Scientist: The target is bacterial aspartate 1-decarboxylase, with the sequence: MLREMCKSKIHGATVTETNLEYNGSITIDKSLLTAVDILHYERVQVLNINNGTRVETYVIEGEQDSGIICLNGAAARWAQPGDRVIIIAYCLINNKDAIGWKPKIILVDAKNKLIKNLPT

The starting design is a 75-residue minibinder: GYLEMIKAIKARFQYLIDNSDDPNFYKDFAETYSALIELIAEMESEGESKLVEMAIKVILEYDGKHEQVADAKQQ

All structures and effects on binding discussed here are predicted by computer, and none is measured in a laboratory.

The first trial is I56L, in the binder's third helix, where the isoleucine rests against the target's K116 and L118. What does leucine do?

Colleague: Predicted binding is essentially unchanged. L56 touches the same two residues, so the spot seems to accept either shape of hydrocarbon side chain. The starting sequence remains the working design, the one on which the next mutation is made.

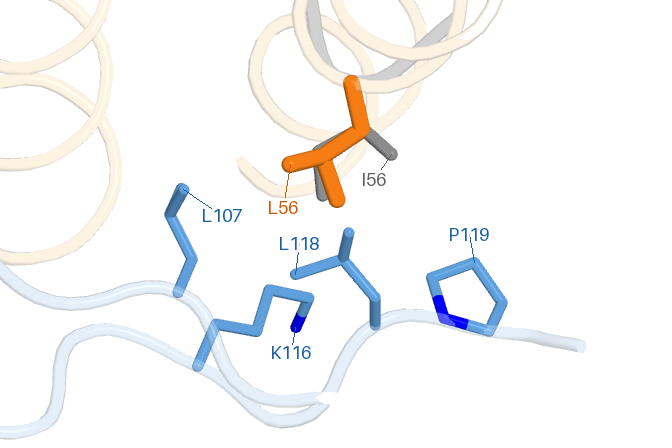
I56L is shown near target residues K116 and L118, with the old side chain gray, the new one orange and the target's residues blue. Only one of the repeated predictions is pictured each time, with dashes for its possible hydrogen bonds; the description keeps to bonds found in a majority of the models.

Scientist: In the second helix, I37 lies against the target's L107. How does I37K fare?

Colleague: Predicted affinity falls sharply, and I37 stays. The binder can no longer be placed reliably on the target, so there are no new contacts to describe. Lysine probably brings a charge into a hydrophobic contact, where it must shed water with little compensation.

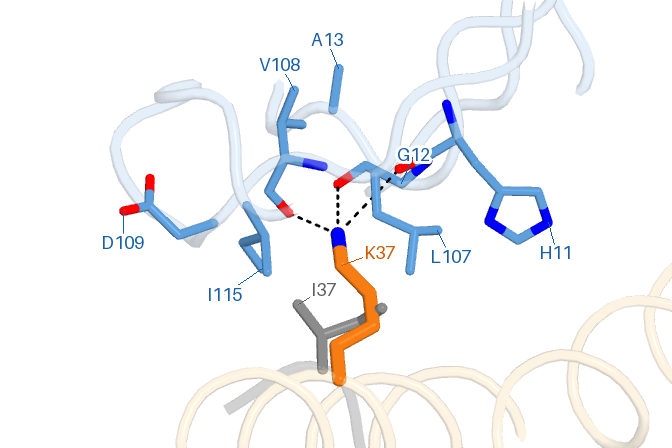
I37K is shown with target residues including H11, L107, D109 and I115.

Scientist: H66, in the third helix, touches the target's I49. What about H66F?

Colleague: It is predicted to be harmless, but offers no advantage and is not kept. F66 touches the target's L47 as well as I49, and a few contacts appear elsewhere. Either ring seems to suit this hydrophobic patch, and extra contacts need not mean a better design.

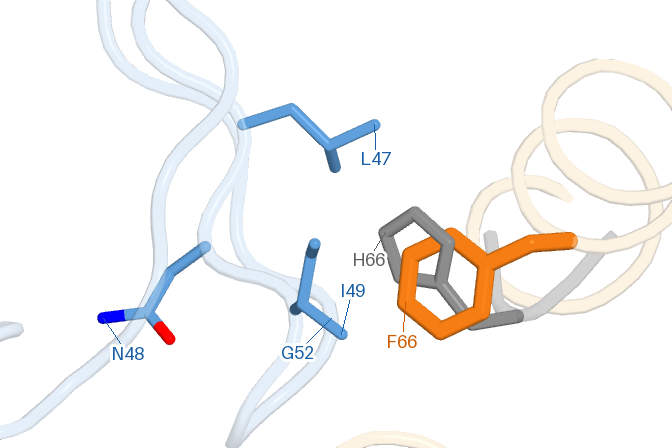
H66F is shown with target residues L47, N48, I49 and G52.

Scientist: Back at I56, beside the target's K116 and L118, what happens with I56R?

Colleague: The calculation strongly disfavors it and yields no trustworthy arrangement of the complex, so I56 stays. Since leucine is tolerated, the likely trouble is a long, positively charged side chain beside a positive lysine and a nonpolar leucine on the target.

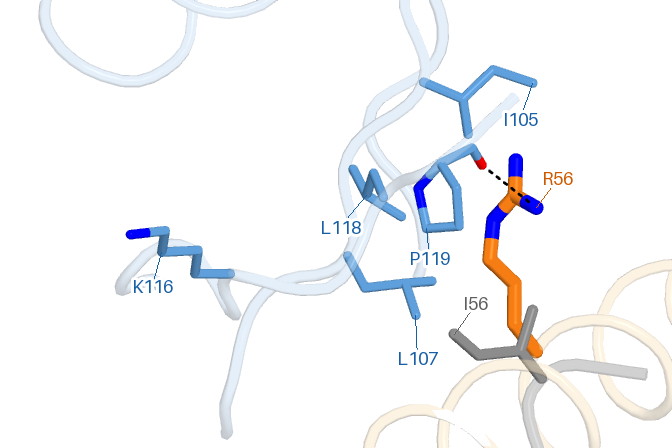
I56R is shown with target residues including L107, K116 and L118.

Scientist: Y26, in the second helix, lies across the target's N50, N51 and G52. What does Y26F do?

Colleague: Predicted affinity rises, and F26 enters the working design. It covers the same three residues, while the binder's A70 gains a contact with G52. That contact also appears with the neutral I56L and H66F, so the contacts do not clearly explain the gain.

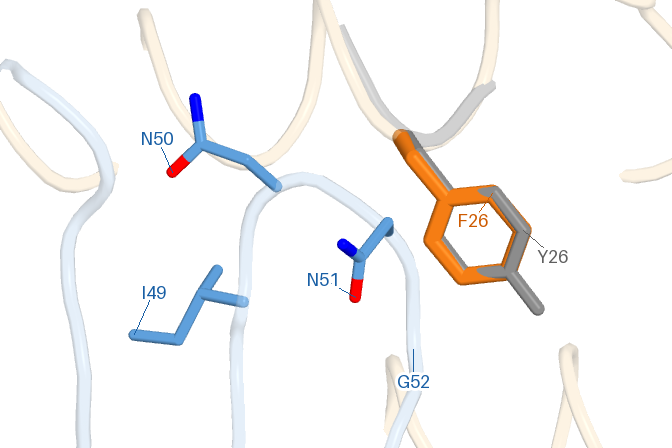
Y26F is shown with target residues I49, N50, N51 and G52.

Scientist: And F26M, which replaces that ring over N50, N51 and G52 with a flexible chain?

Colleague: Predicted binding is reduced, so F26 stays. M26 reaches N51 and G52 but loses N50, and the binder's I59 parts from the target's H11. New hydrogen bonds from H66 and Q74 to the target's backbone do not make up the difference. A flat ring probably covers this bend in the target better.

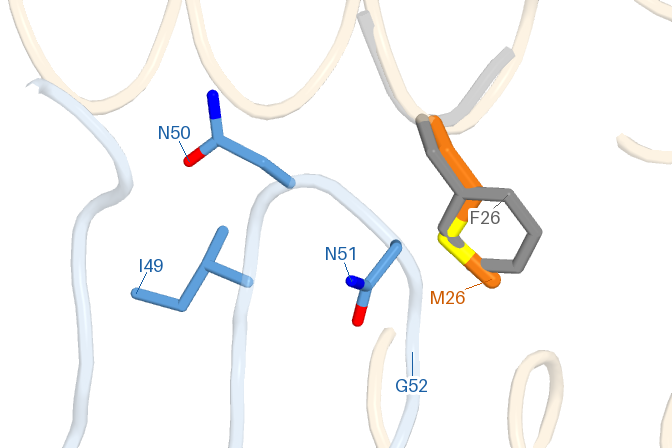
F26M is shown with target residues I49, N50, N51 and G52.

Scientist: I59, in the third helix, touches the target's H11. How does I59L compare?

Colleague: It is computed to be favorable and joins F26 in the working design. L59 keeps H11 and also reaches the target's L107. Leucine branches farther from the backbone and may fit between them better. Merely touching L107 seems insufficient, since I59 does so in some neutral variants.

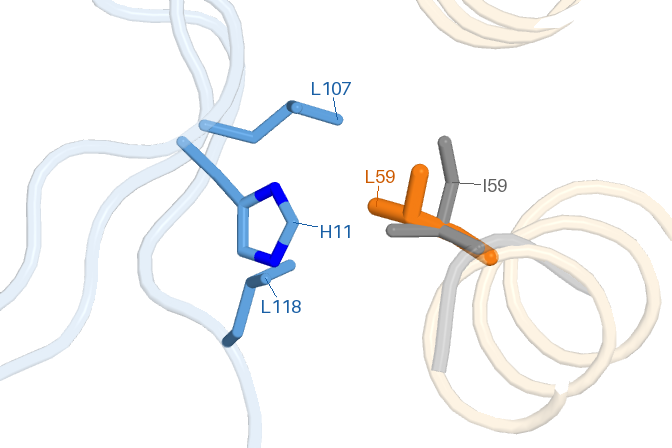
I59L is shown with target residues H11, L107 and L118.

Scientist: I40, in the second helix, also sits against the target's L107. What comes of I40Y?

Colleague: It is predicted to be very harmful, and I40 is retained. Y40 keeps L107 and adds the target's I115 and K116, so the contacts alone do not account for the loss. The larger ring may crowd the interface or bury its hydroxyl without a partner.

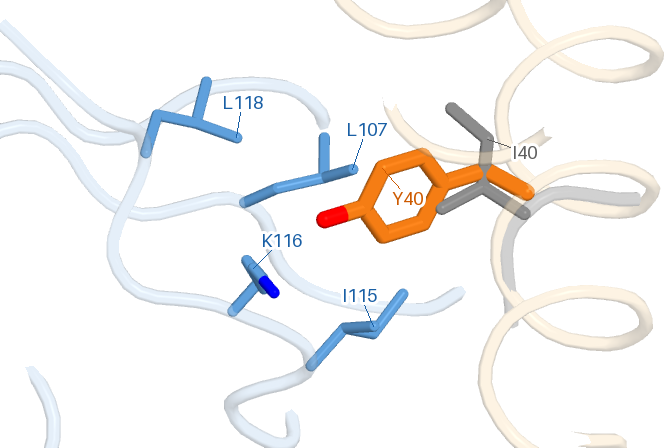
I40Y is shown with target residues L107, I115, K116 and L118.

Scientist: G64, in the third helix, has no consistent contact with the target. What does G64Y change?

Colleague: Predicted affinity stays about level, and the mutation is left out. Y64 finds no lasting partner either, presumably because it lies outside the binding face. Neighboring contacts shift without apparent cost: the target's H11, for example, meets the binder's L60 instead of Y33 and L59.

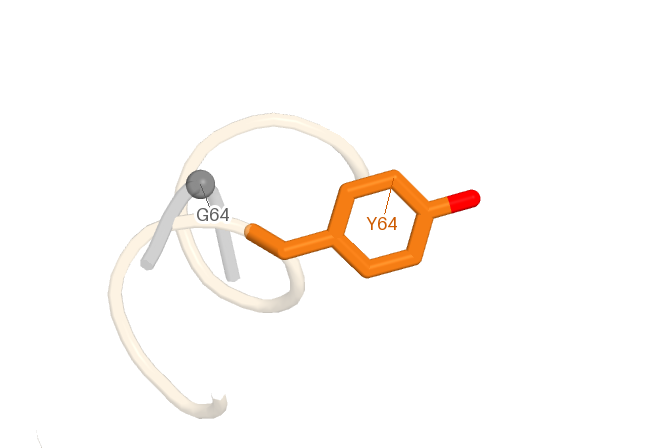
G64Y is shown with no target residue close enough to be drawn.

Scientist: Next to it, D63 forms a salt bridge with the target's K9 and a hydrogen bond with H11. What about D63E?

Colleague: Predicted binding is improved, so E63 is carried forward with F26 and L59. It gives up the salt bridge, keeps the hydrogen bond, and settles against the target's H11 and I86. Meanwhile, the binder's Y33 and L59 lose H11, and H66 gains a hydrogen bond to the backbone of the target's I49. Glutamate's extra methylene plausibly lets it lie along the surface while still reaching its polar partner.

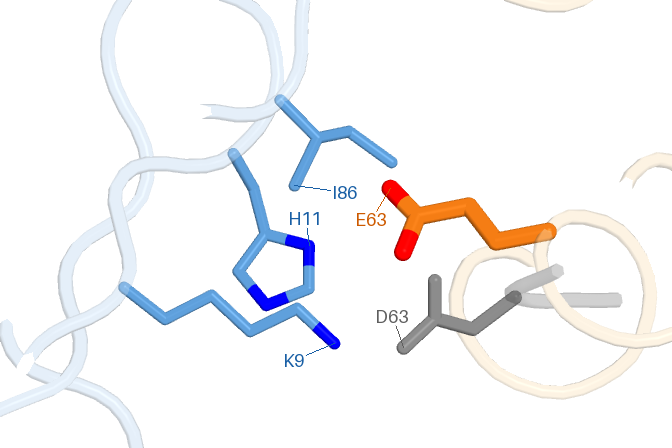
D63E is shown with target residues K9, H11 and I86.

Scientist: Y33, in the second helix, touches the target's G12, I49 and R84, and hydrogen-bonds to the G12 backbone. How does Y33W do?

Colleague: Predicted affinity falls steeply, and Y33 stays. W33 keeps I49 and R84 and adds I86, but loses G12 entirely. The binder's E63 also lies less closely against H11 and regains its salt bridge with K9. The bulkier indole probably cannot reproduce tyrosine's fit beside the target's backbone.

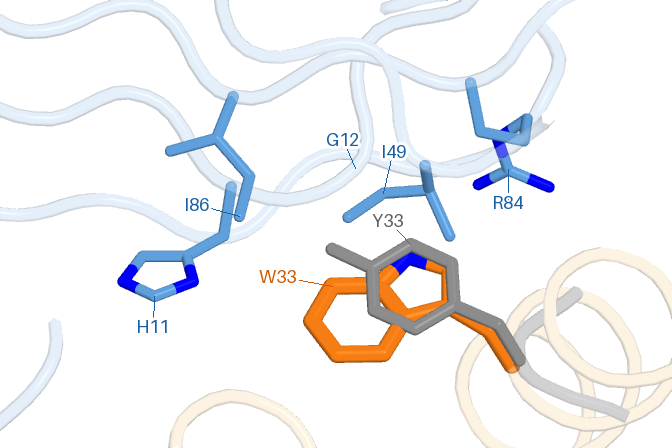
Y33W is shown with target residues H11, G12, I49, R84 and I86.

Scientist: Y33F removes only the hydroxyl from that tyrosine beside G12, I49 and R84. What follows?

Colleague: It is computed to be unfavorable, though less so than tryptophan, and is not kept. F33 holds I49 and R84 but loses both the hydrogen bond and the close contact with G12, and E63 shifts as it does with tryptophan. Together, the two trials suggest that tyrosine's size and its reach to G12 both matter.

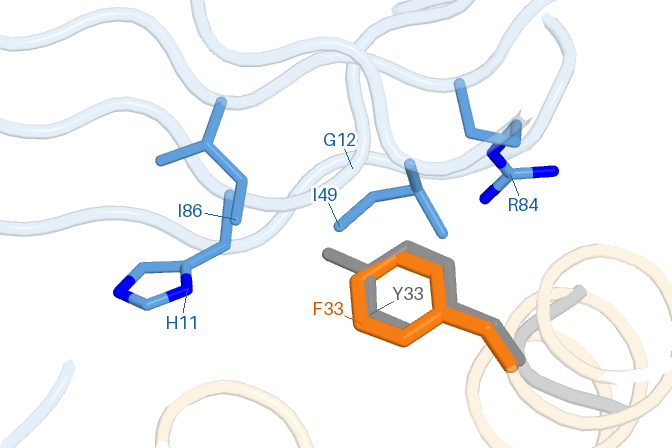
Y33F is shown with target residues H11, G12, I49, R84 and I86.

Scientist: A70, in the third helix, meets the target's G52. What is the effect of A70V?

Colleague: The calculation is indifferent, so A70 remains. V70 still meets G52, while the binder's I56 loses touch with K116. There seems to be room for valine, but no new partner for its extra bulk.

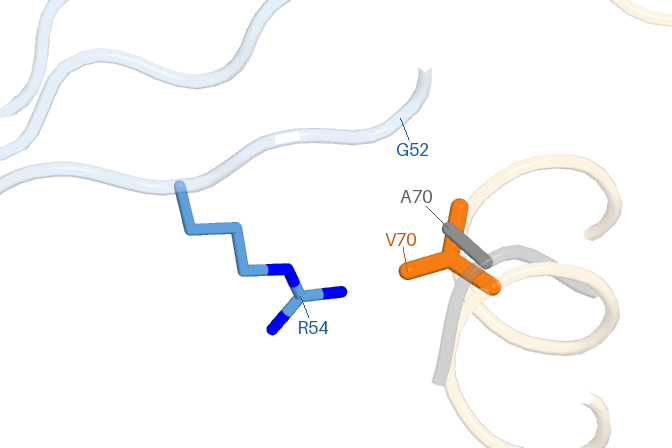
A70V is shown with target residues G52 and R54.

Scientist: I56V shortens the side chain that touches the target's K116 and L118. How does it fare?

Colleague: Predicted binding is about the same, and I56 stays. V56 touches only L118, suggesting that this position's contact with K116 is dispensable. Isoleucine, leucine and valine all serve where arginine does not, so nonpolar character probably matters more than exact shape.

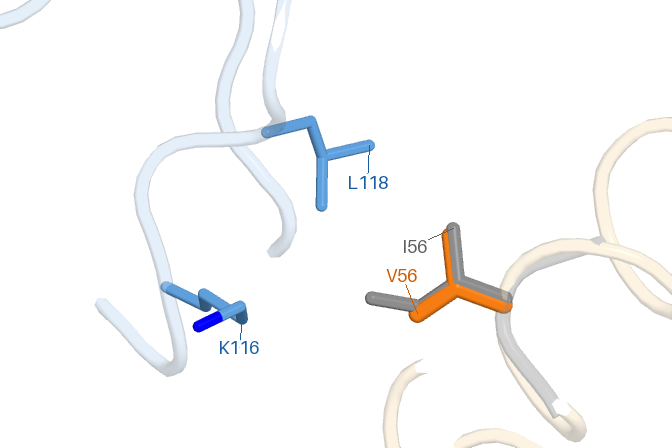
I56V is shown with target residues K116 and L118.

Scientist: F13, in the binder's first helix, makes no lasting contact with the target. What about F13L?

Colleague: It is computed to be neutral and is not adopted. L13 likewise stays off the target, which may explain the tolerance. The hydrogen bond from Y33 to the target's G12 disappears without a clear penalty, a reason not to blame the Y33F result on that bond alone.

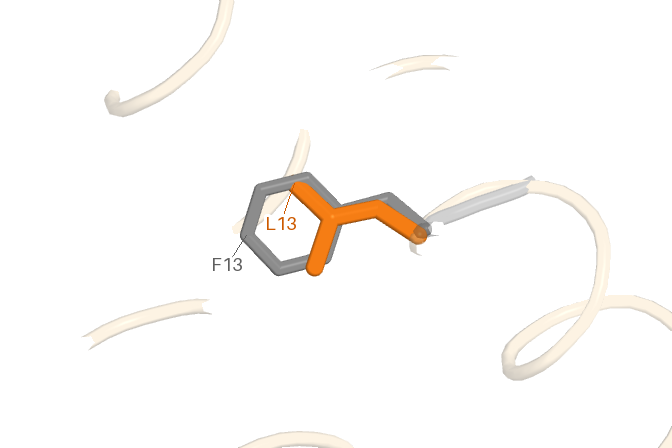
F13L is shown with no target residue near enough to be drawn.

Scientist: Returning to F26, over the target's N50, N51 and G52, what does F26Q do?

Colleague: The calculation disfavors it, and F26 stays. Q26 touches both asparagines but loses G52, and the binder's A30 loses a contact with the target's I49. An amide might seem a natural match for asparagines, but like methionine it apparently lacks the breadth to cover all three residues.

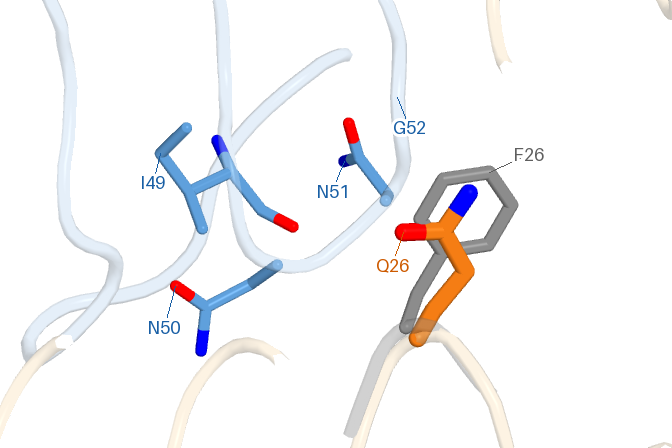
F26Q is shown with target residues I49, N50, N51 and G52.

Scientist: And F26Y, which puts the starting residue back over those same three?

Colleague: Predicted affinity is about unchanged, so the working design keeps F26. Y26 covers all three. A30 again loses I49, so that loss is unlikely to explain the glutamine result. Phenylalanine's earlier advantage does not show in this background, and the firmer inference is that this position prefers an aromatic ring.

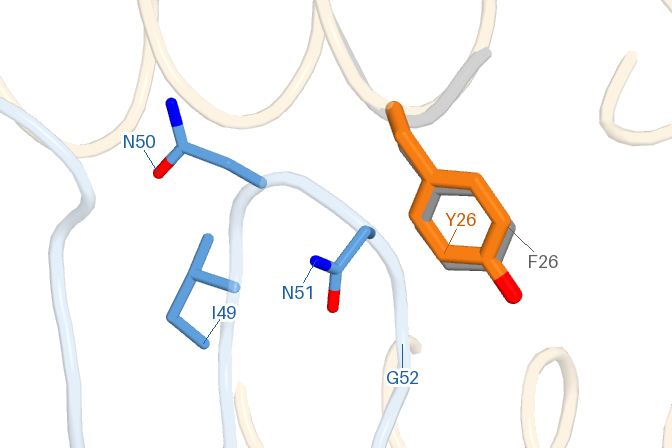
F26Y is shown with target residues I49, N50, N51 and G52.

Scientist: E31, in the second helix, has no regular partner on the target. What happens when E31K reverses its charge?

Colleague: It is predicted to be neither helpful nor harmful, and E31 stays. K31 has no regular partner either, although the binder's D71 gains a salt bridge with the target's R54. Position 31 probably faces solvent, where either charge is acceptable.

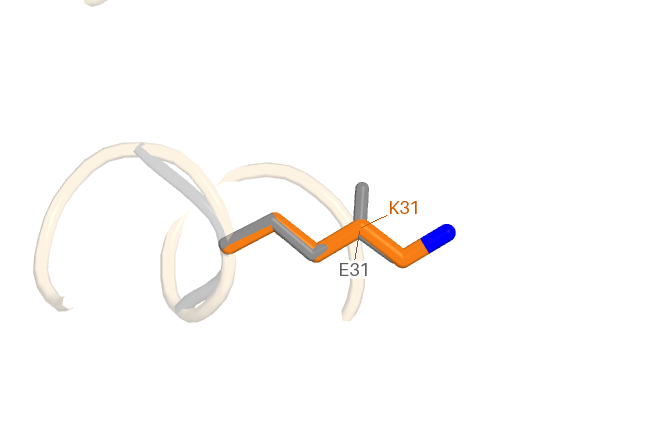
E31K is shown with no target residue close enough to be drawn.

Scientist: Which design comes out best overall?

Colleague: The one carrying Y26F, I59L and D63E. Its predicted binding is greatly improved over the start, and its interface is modelled with confidence. Its sequence is: GYLEMIKAIKARFQYLIDNSDDPNFFKDFAETYSALIELIAEMESEGESKLVEMAIKVLLEYEGKHEQVADAKQQ

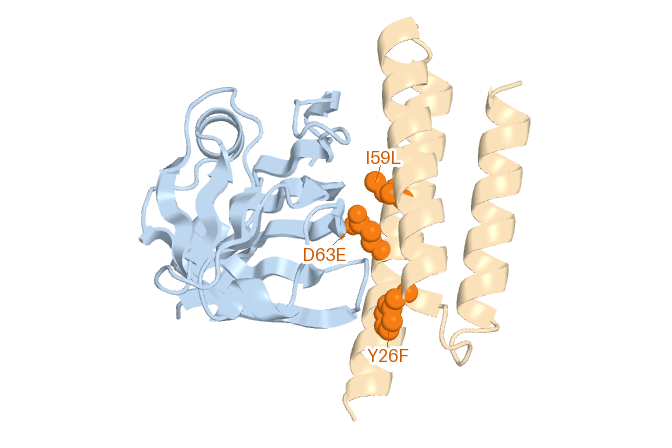
The whole final complex is shown with the target pale blue, the binder pale orange and the side chains that differ from the start as orange spheres.

Scientist: So what does this target want from a binder?

Colleague: The predictions favor a largely nonpolar face on the binder's second and third helices, with a few well-placed polar groups. They prefer an aromatic ring at 26 across the target's N50, N51 and G52, tyrosine at 33 beside G12, I49 and R84, and glutamate at 63 against H11 and I86. Around the target's L107 and L118 they favor aliphatic side chains: isoleucine at 37 and 40, leucine at 59, and isoleucine, leucine or valine at 56. The modelled interface also has salt bridges from the binder's E44 and E67 to K116 and R54, respectively, though no trial tests them.

Binder positions 13, 31, 64, 66 and 70 tolerate the mutations tried, without predicted gain. The calculations argue against positive charge at 37 or 56, tyrosine's bulk at 40, tryptophan or phenylalanine at 33, and a flexible chain in place of the ring at 26.